# Nanobody variants against HypA

The target was the hydrogenase maturation factor HypA from Desulfitobacterium hafniense: MHEMSLMGGVFEAIEATLAHHHVKKVLLVKLKIGQLTNAEPDALQMAFAAFAQGTVCEGAELQIEMLPVKGRCRSCSEEFMVPGLIFACPVCQHLGIDITQGEELLLESLEVEE

The starting binder was this nanobody, numbered sequentially along its chain, as is the target: DVQLVESGGGLVQAGGSLRLSCAASGFTFSKYFMYWGRQAPGKGREWVSGITSKKGFPAYASSVKGRFTISRDNAKNTLYLQMNNLKPEDTALYYCARFELGRKERSYWGQGTQVTVSS

Folding the sequences together gives this model.
Amino acid sequence: MHEMSLMGGVFEAIEATLAHHHVKKVLLVKLKIGQLTNAEPDALQMAFAAFAQGTVCEGAELQIEMLPVKGRCRSCSEEFMVPGLIFACPVCQHLGIDITQGEELLLESLEVEE
Amino acid sequence: DVQLVESGGGLVQAGGSLRLSCAASGFTFSKYFMYWGRQAPGKGREWVSGITSKKGFPAYASSVKGRFTISRDNAKNTLYLQMNNLKPEDTALYYCARFELGRKERSYWGQGTQVTVSS
């Protein structure tokens, strides 16, 4: 399942953040997730619970911010929002677009009890 | 040259046990989230179990929780899946995978090892 794999990446980041700190409990996990990951928020919540069970993260709140798709034209370097997955430069009509936002899986912050 | 080579599959009676291994090479195994997936004939791939690089967060699909145990030996670059109380519905090709986050989410997969559970 796609969301379980993505959550594996999230917990890798959590593990790295907690590696050298004595944390009694994680209270809140904030994520930024790009829309191009095609992740479903409810499925991410279920995946989070599965990884958190029996750990310092059990019972923690997961807050997810979905990030919109942004692109940059390869021809004229214009940056723009990519509405409706239309990958054409709104200025010069060029079809060569680099994606600059929308593919993220970021651990934004942890709130912990020490 | 990422390589993942699964082994330990076979034919087993319902209620039996098997231990799968996945030998990894071509990358720094100890830095990656690793997981097992499976695919039954004519069906899509199913996520089975995963574990973080420092082993702090093992996770399981609900269908296998309590029966399967994931582990890893980072000194041997090997991922394991201990499968107990096997059921006919566990019959599938089992593969290990390395998750990689990037512009496009990618997983690198091995060729798989067949597990067949007879009733």

The site lay mainly on HypA's helices, where hydrophobic residues such as F11 and F51 sat near the acidic E12 and E15. The nanobody's CDR2 loop lay against those glutamates, while CDR1, CDR3 and part of the framework covered the surrounding surface. Nothing here was measured; structures and outcomes alike were computed. Each mutant was made from, and compared with, the best design so far, which we will call the incumbent. All changes were in the binder.

1. We begin with T52S and K55D in CDR2, plus E105T in CDR3. Predicted affinity was far lower. T52 had nestled against HypA's F11 and E12 and hydrogen-bonded to its E15, while E105 had bonded to its H2. The mutant could not be placed reliably. Losing threonine's methyl group or bringing aspartate near the target's E15 may have hurt, but neither was tested alone.

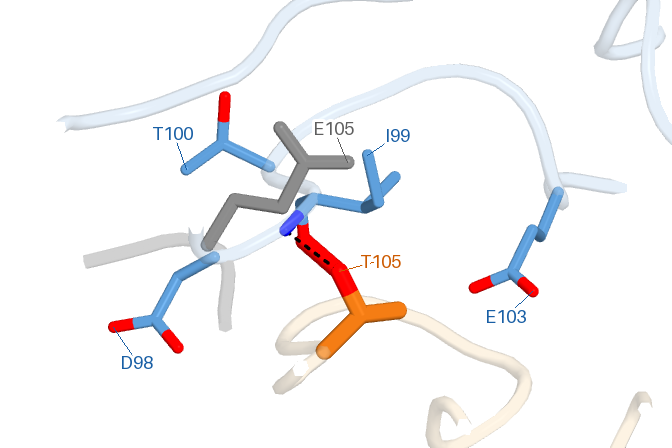
E105T near HypA's I99 and E103, with the incumbent overlaid on the mutant's pose, the old side chain gray, the new orange and target residues blue. Each close-up shows one of several predicted models, with close polar atoms joined by dashes; a bond that most other predictions lack is treated as absent in the text.

2. K104N, in CDR3, left predicted affinity about the same. The lysine had only grazed HypA's E103, and asparagine found no lasting partner, so this charge apparently mattered little. The starting design stayed.

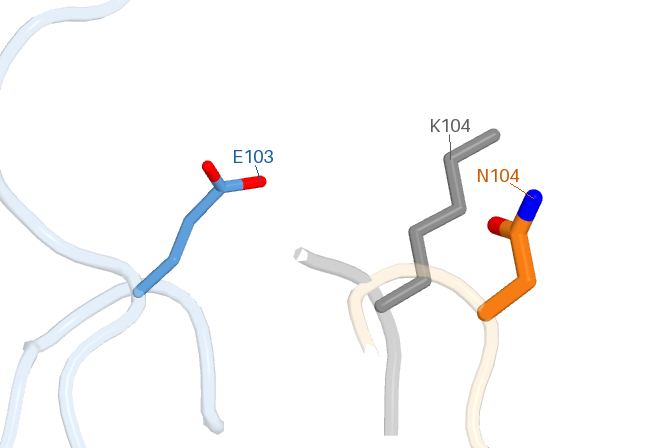
K104N beside HypA's E103.

3. The CDR2 pair K55G and G56R was expected to reduce affinity greatly. Yet G55 gained a backbone hydrogen bond to HypA's E15, and R56 kept its own while lying against the target's E15 and L18 and bonding to the L18 backbone. The binder's T52 did lose its packing against HypA's E12, but the contacts did not explain so large a drop.

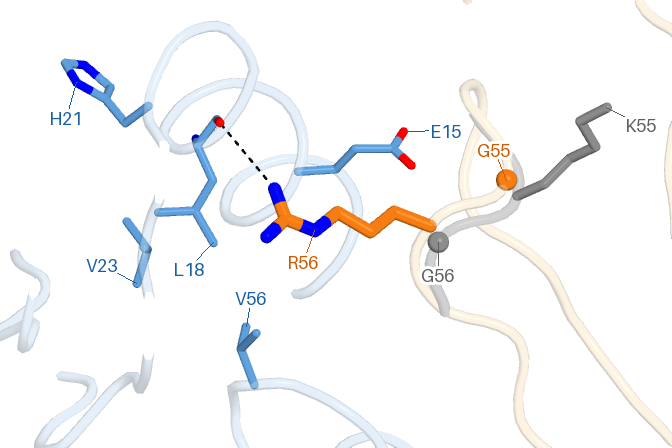
K55G and G56R near HypA's E15, L18 and H21.

4. K55G and G56R returned with S107D in CDR3, and predicted affinity was slightly higher than the start's. The backbones of G55 and R56 again bonded to HypA's E15, as did the binder's S53. This time T52 kept its packing, and R56 made no bond to the target's L18 backbone. Only S107D separated this mutant from the previous one, although aspartate's faint contact with HypA's S5 hardly explained the gap. All three changes were carried forward.

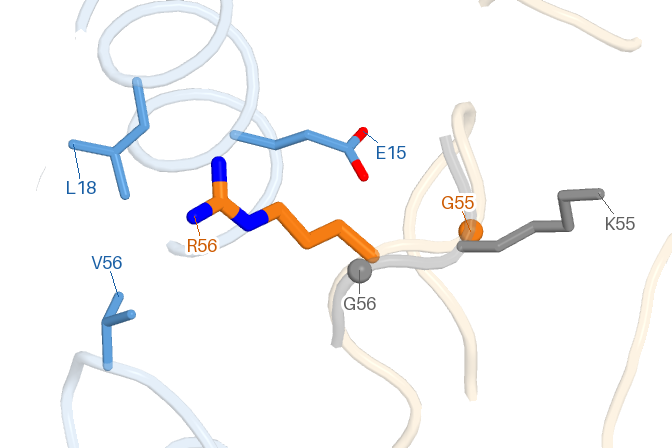
K55G and G56R with HypA's E15, L18 and V56.

5. With K54R in CDR2, predicted affinity was essentially unchanged, and the incumbent stayed. Arginine, like lysine, rested against HypA's E15 and bonded to it through the backbone. Either long, positive side chain seemed to suit this acidic spot.

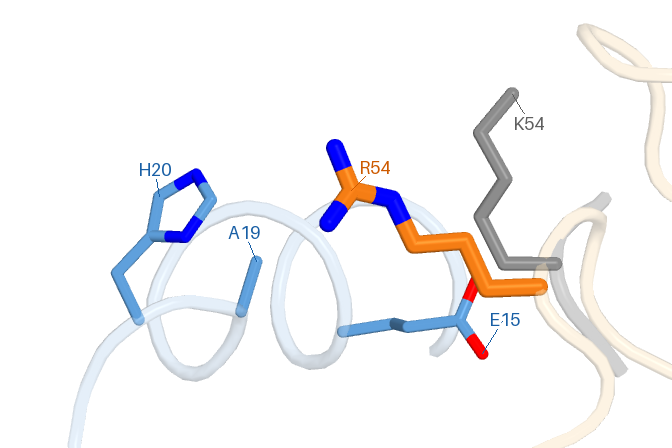
K54R near HypA's E15, A19 and H20.

6. Next came S53R in CDR2 and L101M in CDR3, for which predicted affinity was much lower. S53 had hydrogen-bonded to both E12 and E15 of HypA, and L101 had touched its L105. No trustworthy pose emerged. Arginine might seem a natural partner for glutamates, but it may have been too large for serine's place; the methionine's share was unknown.

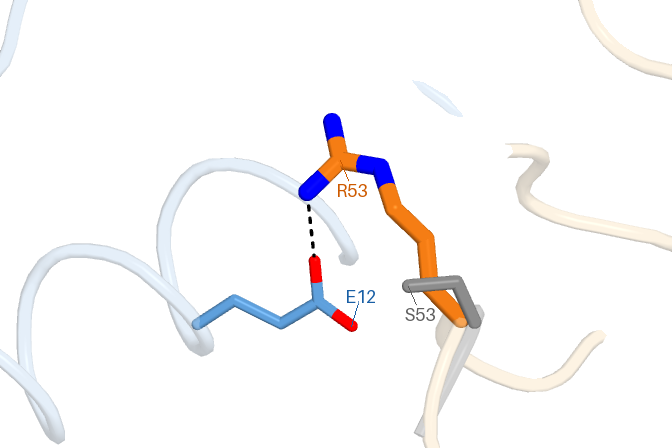
S53R near HypA's E12, with the incumbent overlaid on the mutant's pose.

7. S53H and F57Y in CDR2, with L101S in CDR3, were expected to reduce affinity sharply. F57 had sat among HypA's F11, I14, E15, T55 and C57. The mutant's placement was uncertain, so we can only infer that a hydroxyl suited that largely hydrophobic patch poorly, that histidine disturbed serine's bonds, or that the leucine was missed.

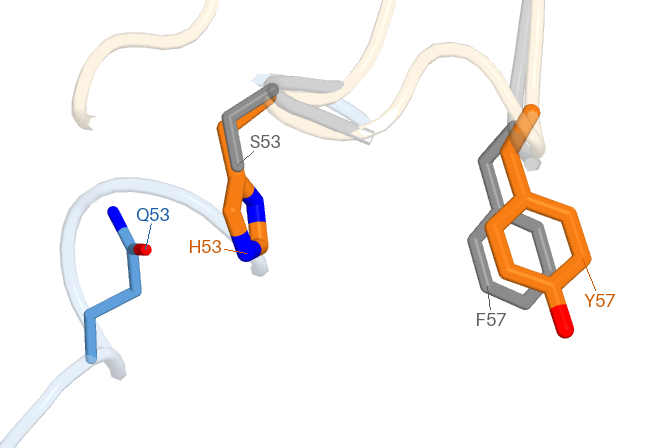
F57Y and S53H with HypA's Q53, the incumbent superimposed on the mutant's pose.

8. For F33I in CDR1 with R56G and F57V in CDR2, predicted affinity was far lower. F33 had covered HypA's G8, E12 and F51, and R56 had reached its L18. Removing two rings and an arginine plausibly stripped away too much packing, although there was no dependable pose to confirm it.

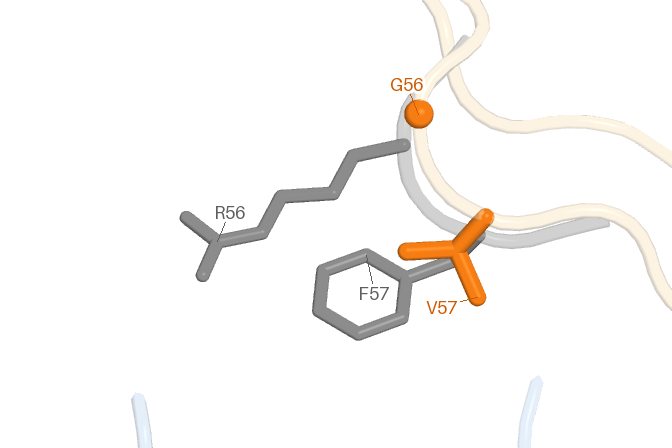
F57V and R56G, with the incumbent overlaid on the mutant's pose.

9. F33G in CDR1, with G102S and R106P in CDR3, made no appreciable difference to predicted affinity and was not kept. Neither CDR3 position held a steady contact, before or after. Glycine gave up the ring's packing, but the binder's F99 shifted from HypA's S5, L6 and G9 onto its G8 and F51. One phenylalanine apparently stood in for another.

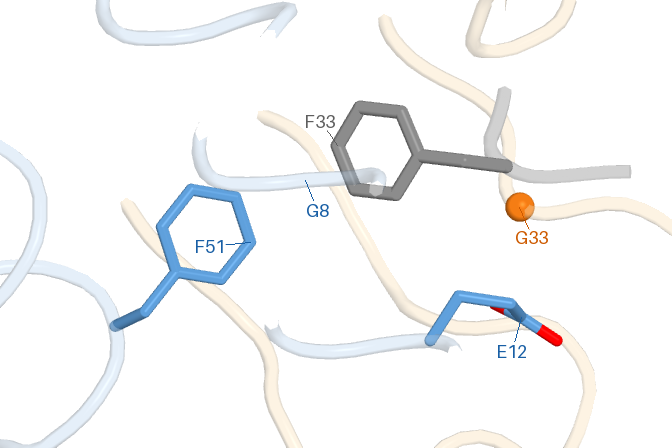
F33G beside HypA's G8, E12 and F51.

10. R103I, in CDR3, was expected to enhance affinity slightly. Arginine had leaned on HypA's L36 alone, whereas isoleucine also met its T37 and E103. A compact, branched hydrophobic side chain probably fitted this patch more snugly than a flexible charged one. This mutant became the incumbent.

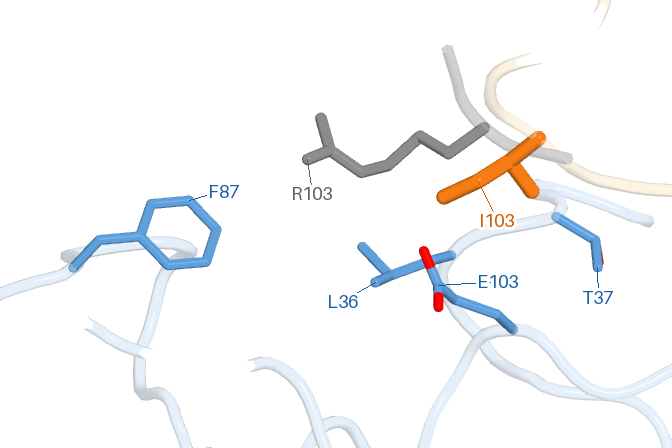
R103I among HypA's L36, T37 and E103.

11. With P58R in CDR2 and K104N in CDR3, predicted affinity was higher, and both changes were carried forward. Proline had brushed HypA's F51; arginine brushed its A50 too, and the neighbouring binder residue A59 now settled against that alanine. N104 again had no stable partner. Since K104N had been neutral in the starting design, P58R was the likelier contributor, perhaps by freeing the backbone, but it was never tested alone.

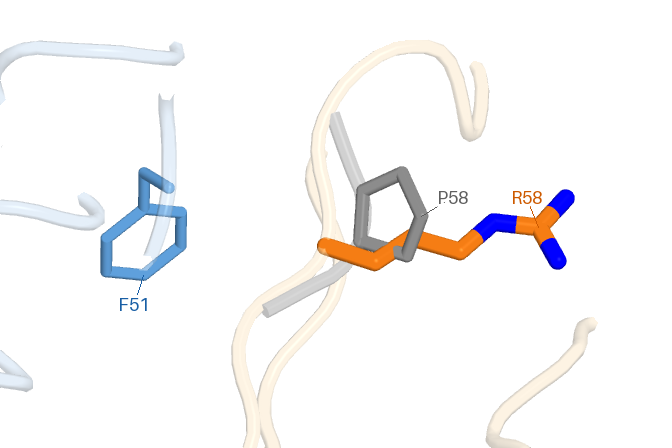
P58R beside HypA's F51.

12. F33N, in CDR1, gave lower predicted affinity. Asparagine hydrogen-bonded to the backbone of HypA's G8 but surrendered the ring's packing on the target's G8 and F51. The polar bond seemingly could not repay that loss, and here the binder's F99 did not move in as it had in mutant 9.

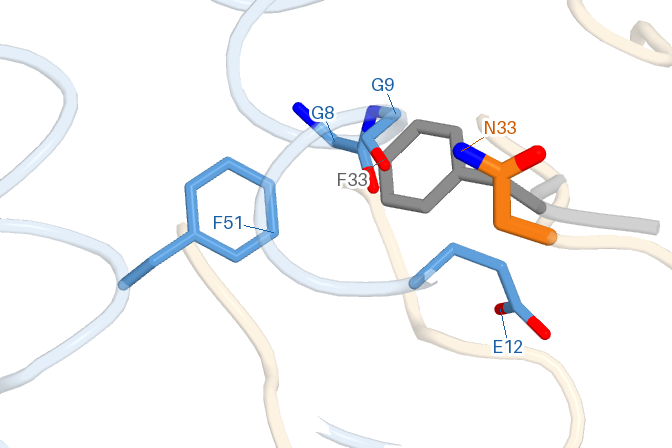
F33N near HypA's G8 and F51.

13. The CDR2 changes G50F, T52N and R56W were together expected to reduce affinity greatly. G50 had just reached HypA's F51, while T52 and R56 had both engaged its E15. The mutant had no convincing pose. Added bulk may have crowded this closely fitted loop, though no single change could be blamed.

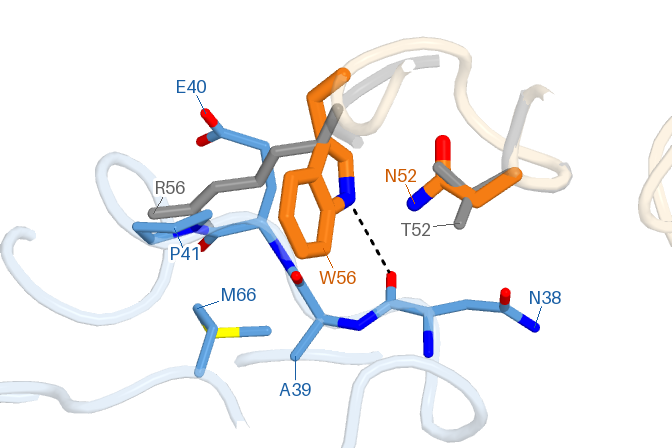
R56W and T52N near HypA's N38, E40 and P41, with the incumbent overlaid on the mutant's pose.

14. Staying in CDR2, T52Y with R56N made predicted affinity far lower. The new contacts could not be read with confidence. Tyrosine was probably too large for threonine's niche beside HypA's F11 and E12, and asparagine may have been too short to reach its L18.

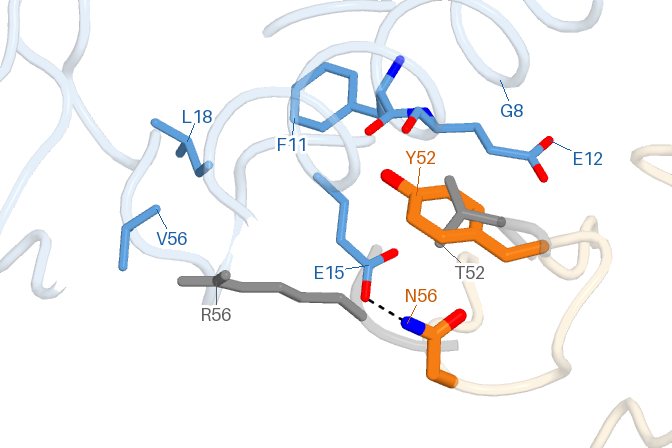
T52Y and R56N with HypA's F11, E12, E15 and L18.

15. For F33Y in CDR1 with K54R in CDR2, predicted affinity was slightly lower. Tyrosine still covered HypA's G8 and F51, and arginine still held its E15, but the binder's framework residue W47 lost a hydrogen bond to the target's S5. Given K54R's earlier neutrality, the added hydroxyl was the more plausible cause.

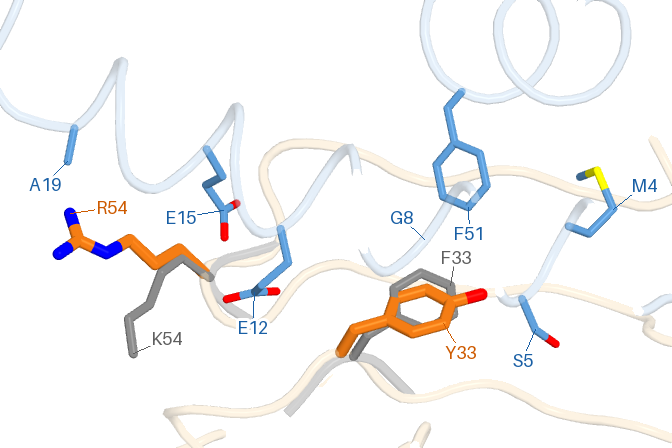
F33Y and K54R near HypA's G8, E15 and F51.

16. T52N and R58W in CDR2, with L101R in CDR3, gave much lower predicted affinity. N52 still bonded to HypA's E15 but no longer packed against its F11 and E12. The binder's S53 and K54 lost their hydrogen bonds to E15, and a new salt bridge from its R56 apparently did not compensate. W58 remained peripheral, and R101 let go of HypA's L105. A disturbed CDR2 network was a reasonable explanation.

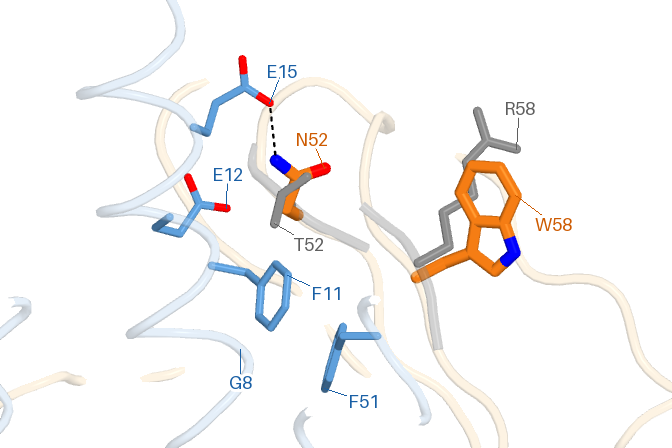
T52N and R58W with HypA's F11, E12, E15 and F51.

17. The CDR3 pair F99Y and L101V left predicted affinity roughly level, so the incumbent remained. Tyrosine kept contact with HypA's S5 and G9 but not its L6, and the shorter valine fell away from its L105. Those two leucine contacts therefore looked dispensable.

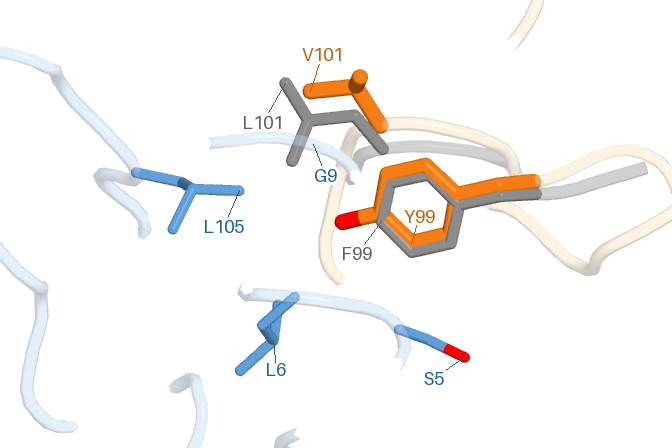
F99Y and L101V near HypA's S5, L6, G9 and L105.

18. F33L in CDR1 and K54S in CDR2 were expected to reduce affinity steeply. Leucine reached HypA's G8 but not its F51. Serine bonded to the target's E15, but without lysine's packing or backbone bond. The binder's W47 also lost HypA's S5 and F51, and its T52 lost the bond to E15, suggesting that the pair loosened both the aromatic and polar patches.

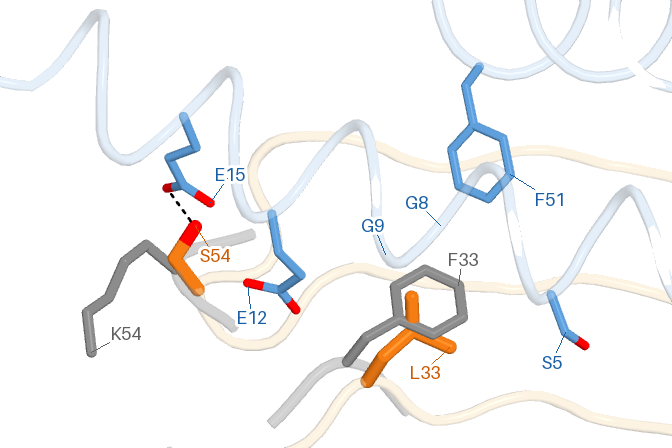
F33L and K54S among HypA's G8, E15 and F51.

19. With Y32N in CDR1 and T52K in CDR2, predicted affinity was far lower, and no reliable pose was found. Y32 had only skimmed HypA's E12, whereas T52 had been closely engaged. Lysine's length may have outweighed any attraction to the target's glutamates, although losing the tyrosine could also have mattered.

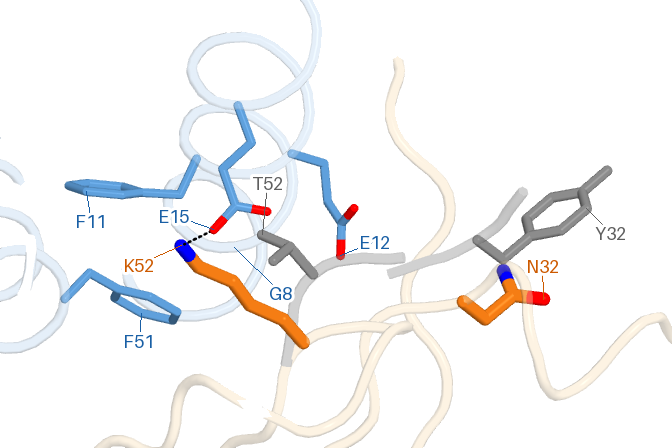
T52K and Y32N near HypA's F11, E12 and E15.

The best design overall was mutant 11, carrying K55G, G56R, P58R, R103I, K104N and S107D. Its predicted affinity was far higher than the start's, and its interface was modelled with confidence.

Its sequence was: DVQLVESGGGLVQAGGSLRLSCAASGFTFSKYFMYWGRQAPGKGREWVSGITSKGRFRAYASSVKGRFTISRDNAKNTLYLQMNNLKPEDTALYYCARFELGINERDYWGQGTQVTVSS

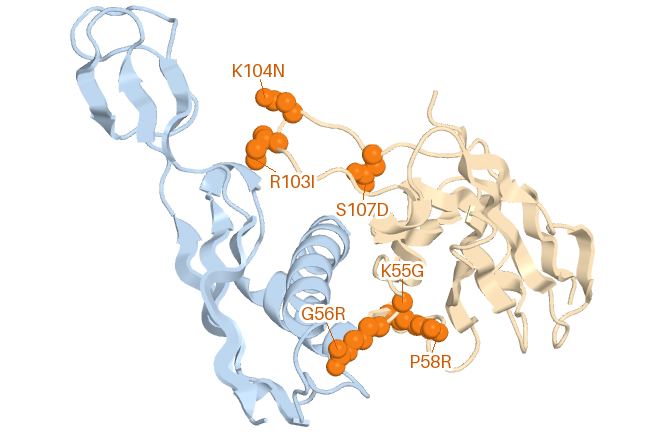
The whole final complex, with HypA pale blue, the nanobody pale orange and side chains that differ from the start as orange spheres.

So what did HypA want from a binder? The predictions favored a CDR2 loop that surrounded the target's E15 with hydrogen bonds, many from the backbone, while also engaging its E12. In the binder, that meant small hydroxyl side chains at 52 and 53 and lysine or arginine at 54. G55 and R56 were favored only in the company of D107.

Around that core, the predictions favored aromatic packing: the binder's F57 against HypA's F11 and I14, its F33 and W47 against HypA's F51, and phenylalanine or tyrosine at binder position 99. Isoleucine at 103 added a little, and R58 with N104 added more, while position 101 tolerated valine.

The predictions argued against asparagine at binder position 33 and against replacing T52, S53 or F57. Every mutant altering one of those three had far lower predicted affinity, though always alongside other changes. Near this target's glutamates, fit appeared to count for more than extra positive charge.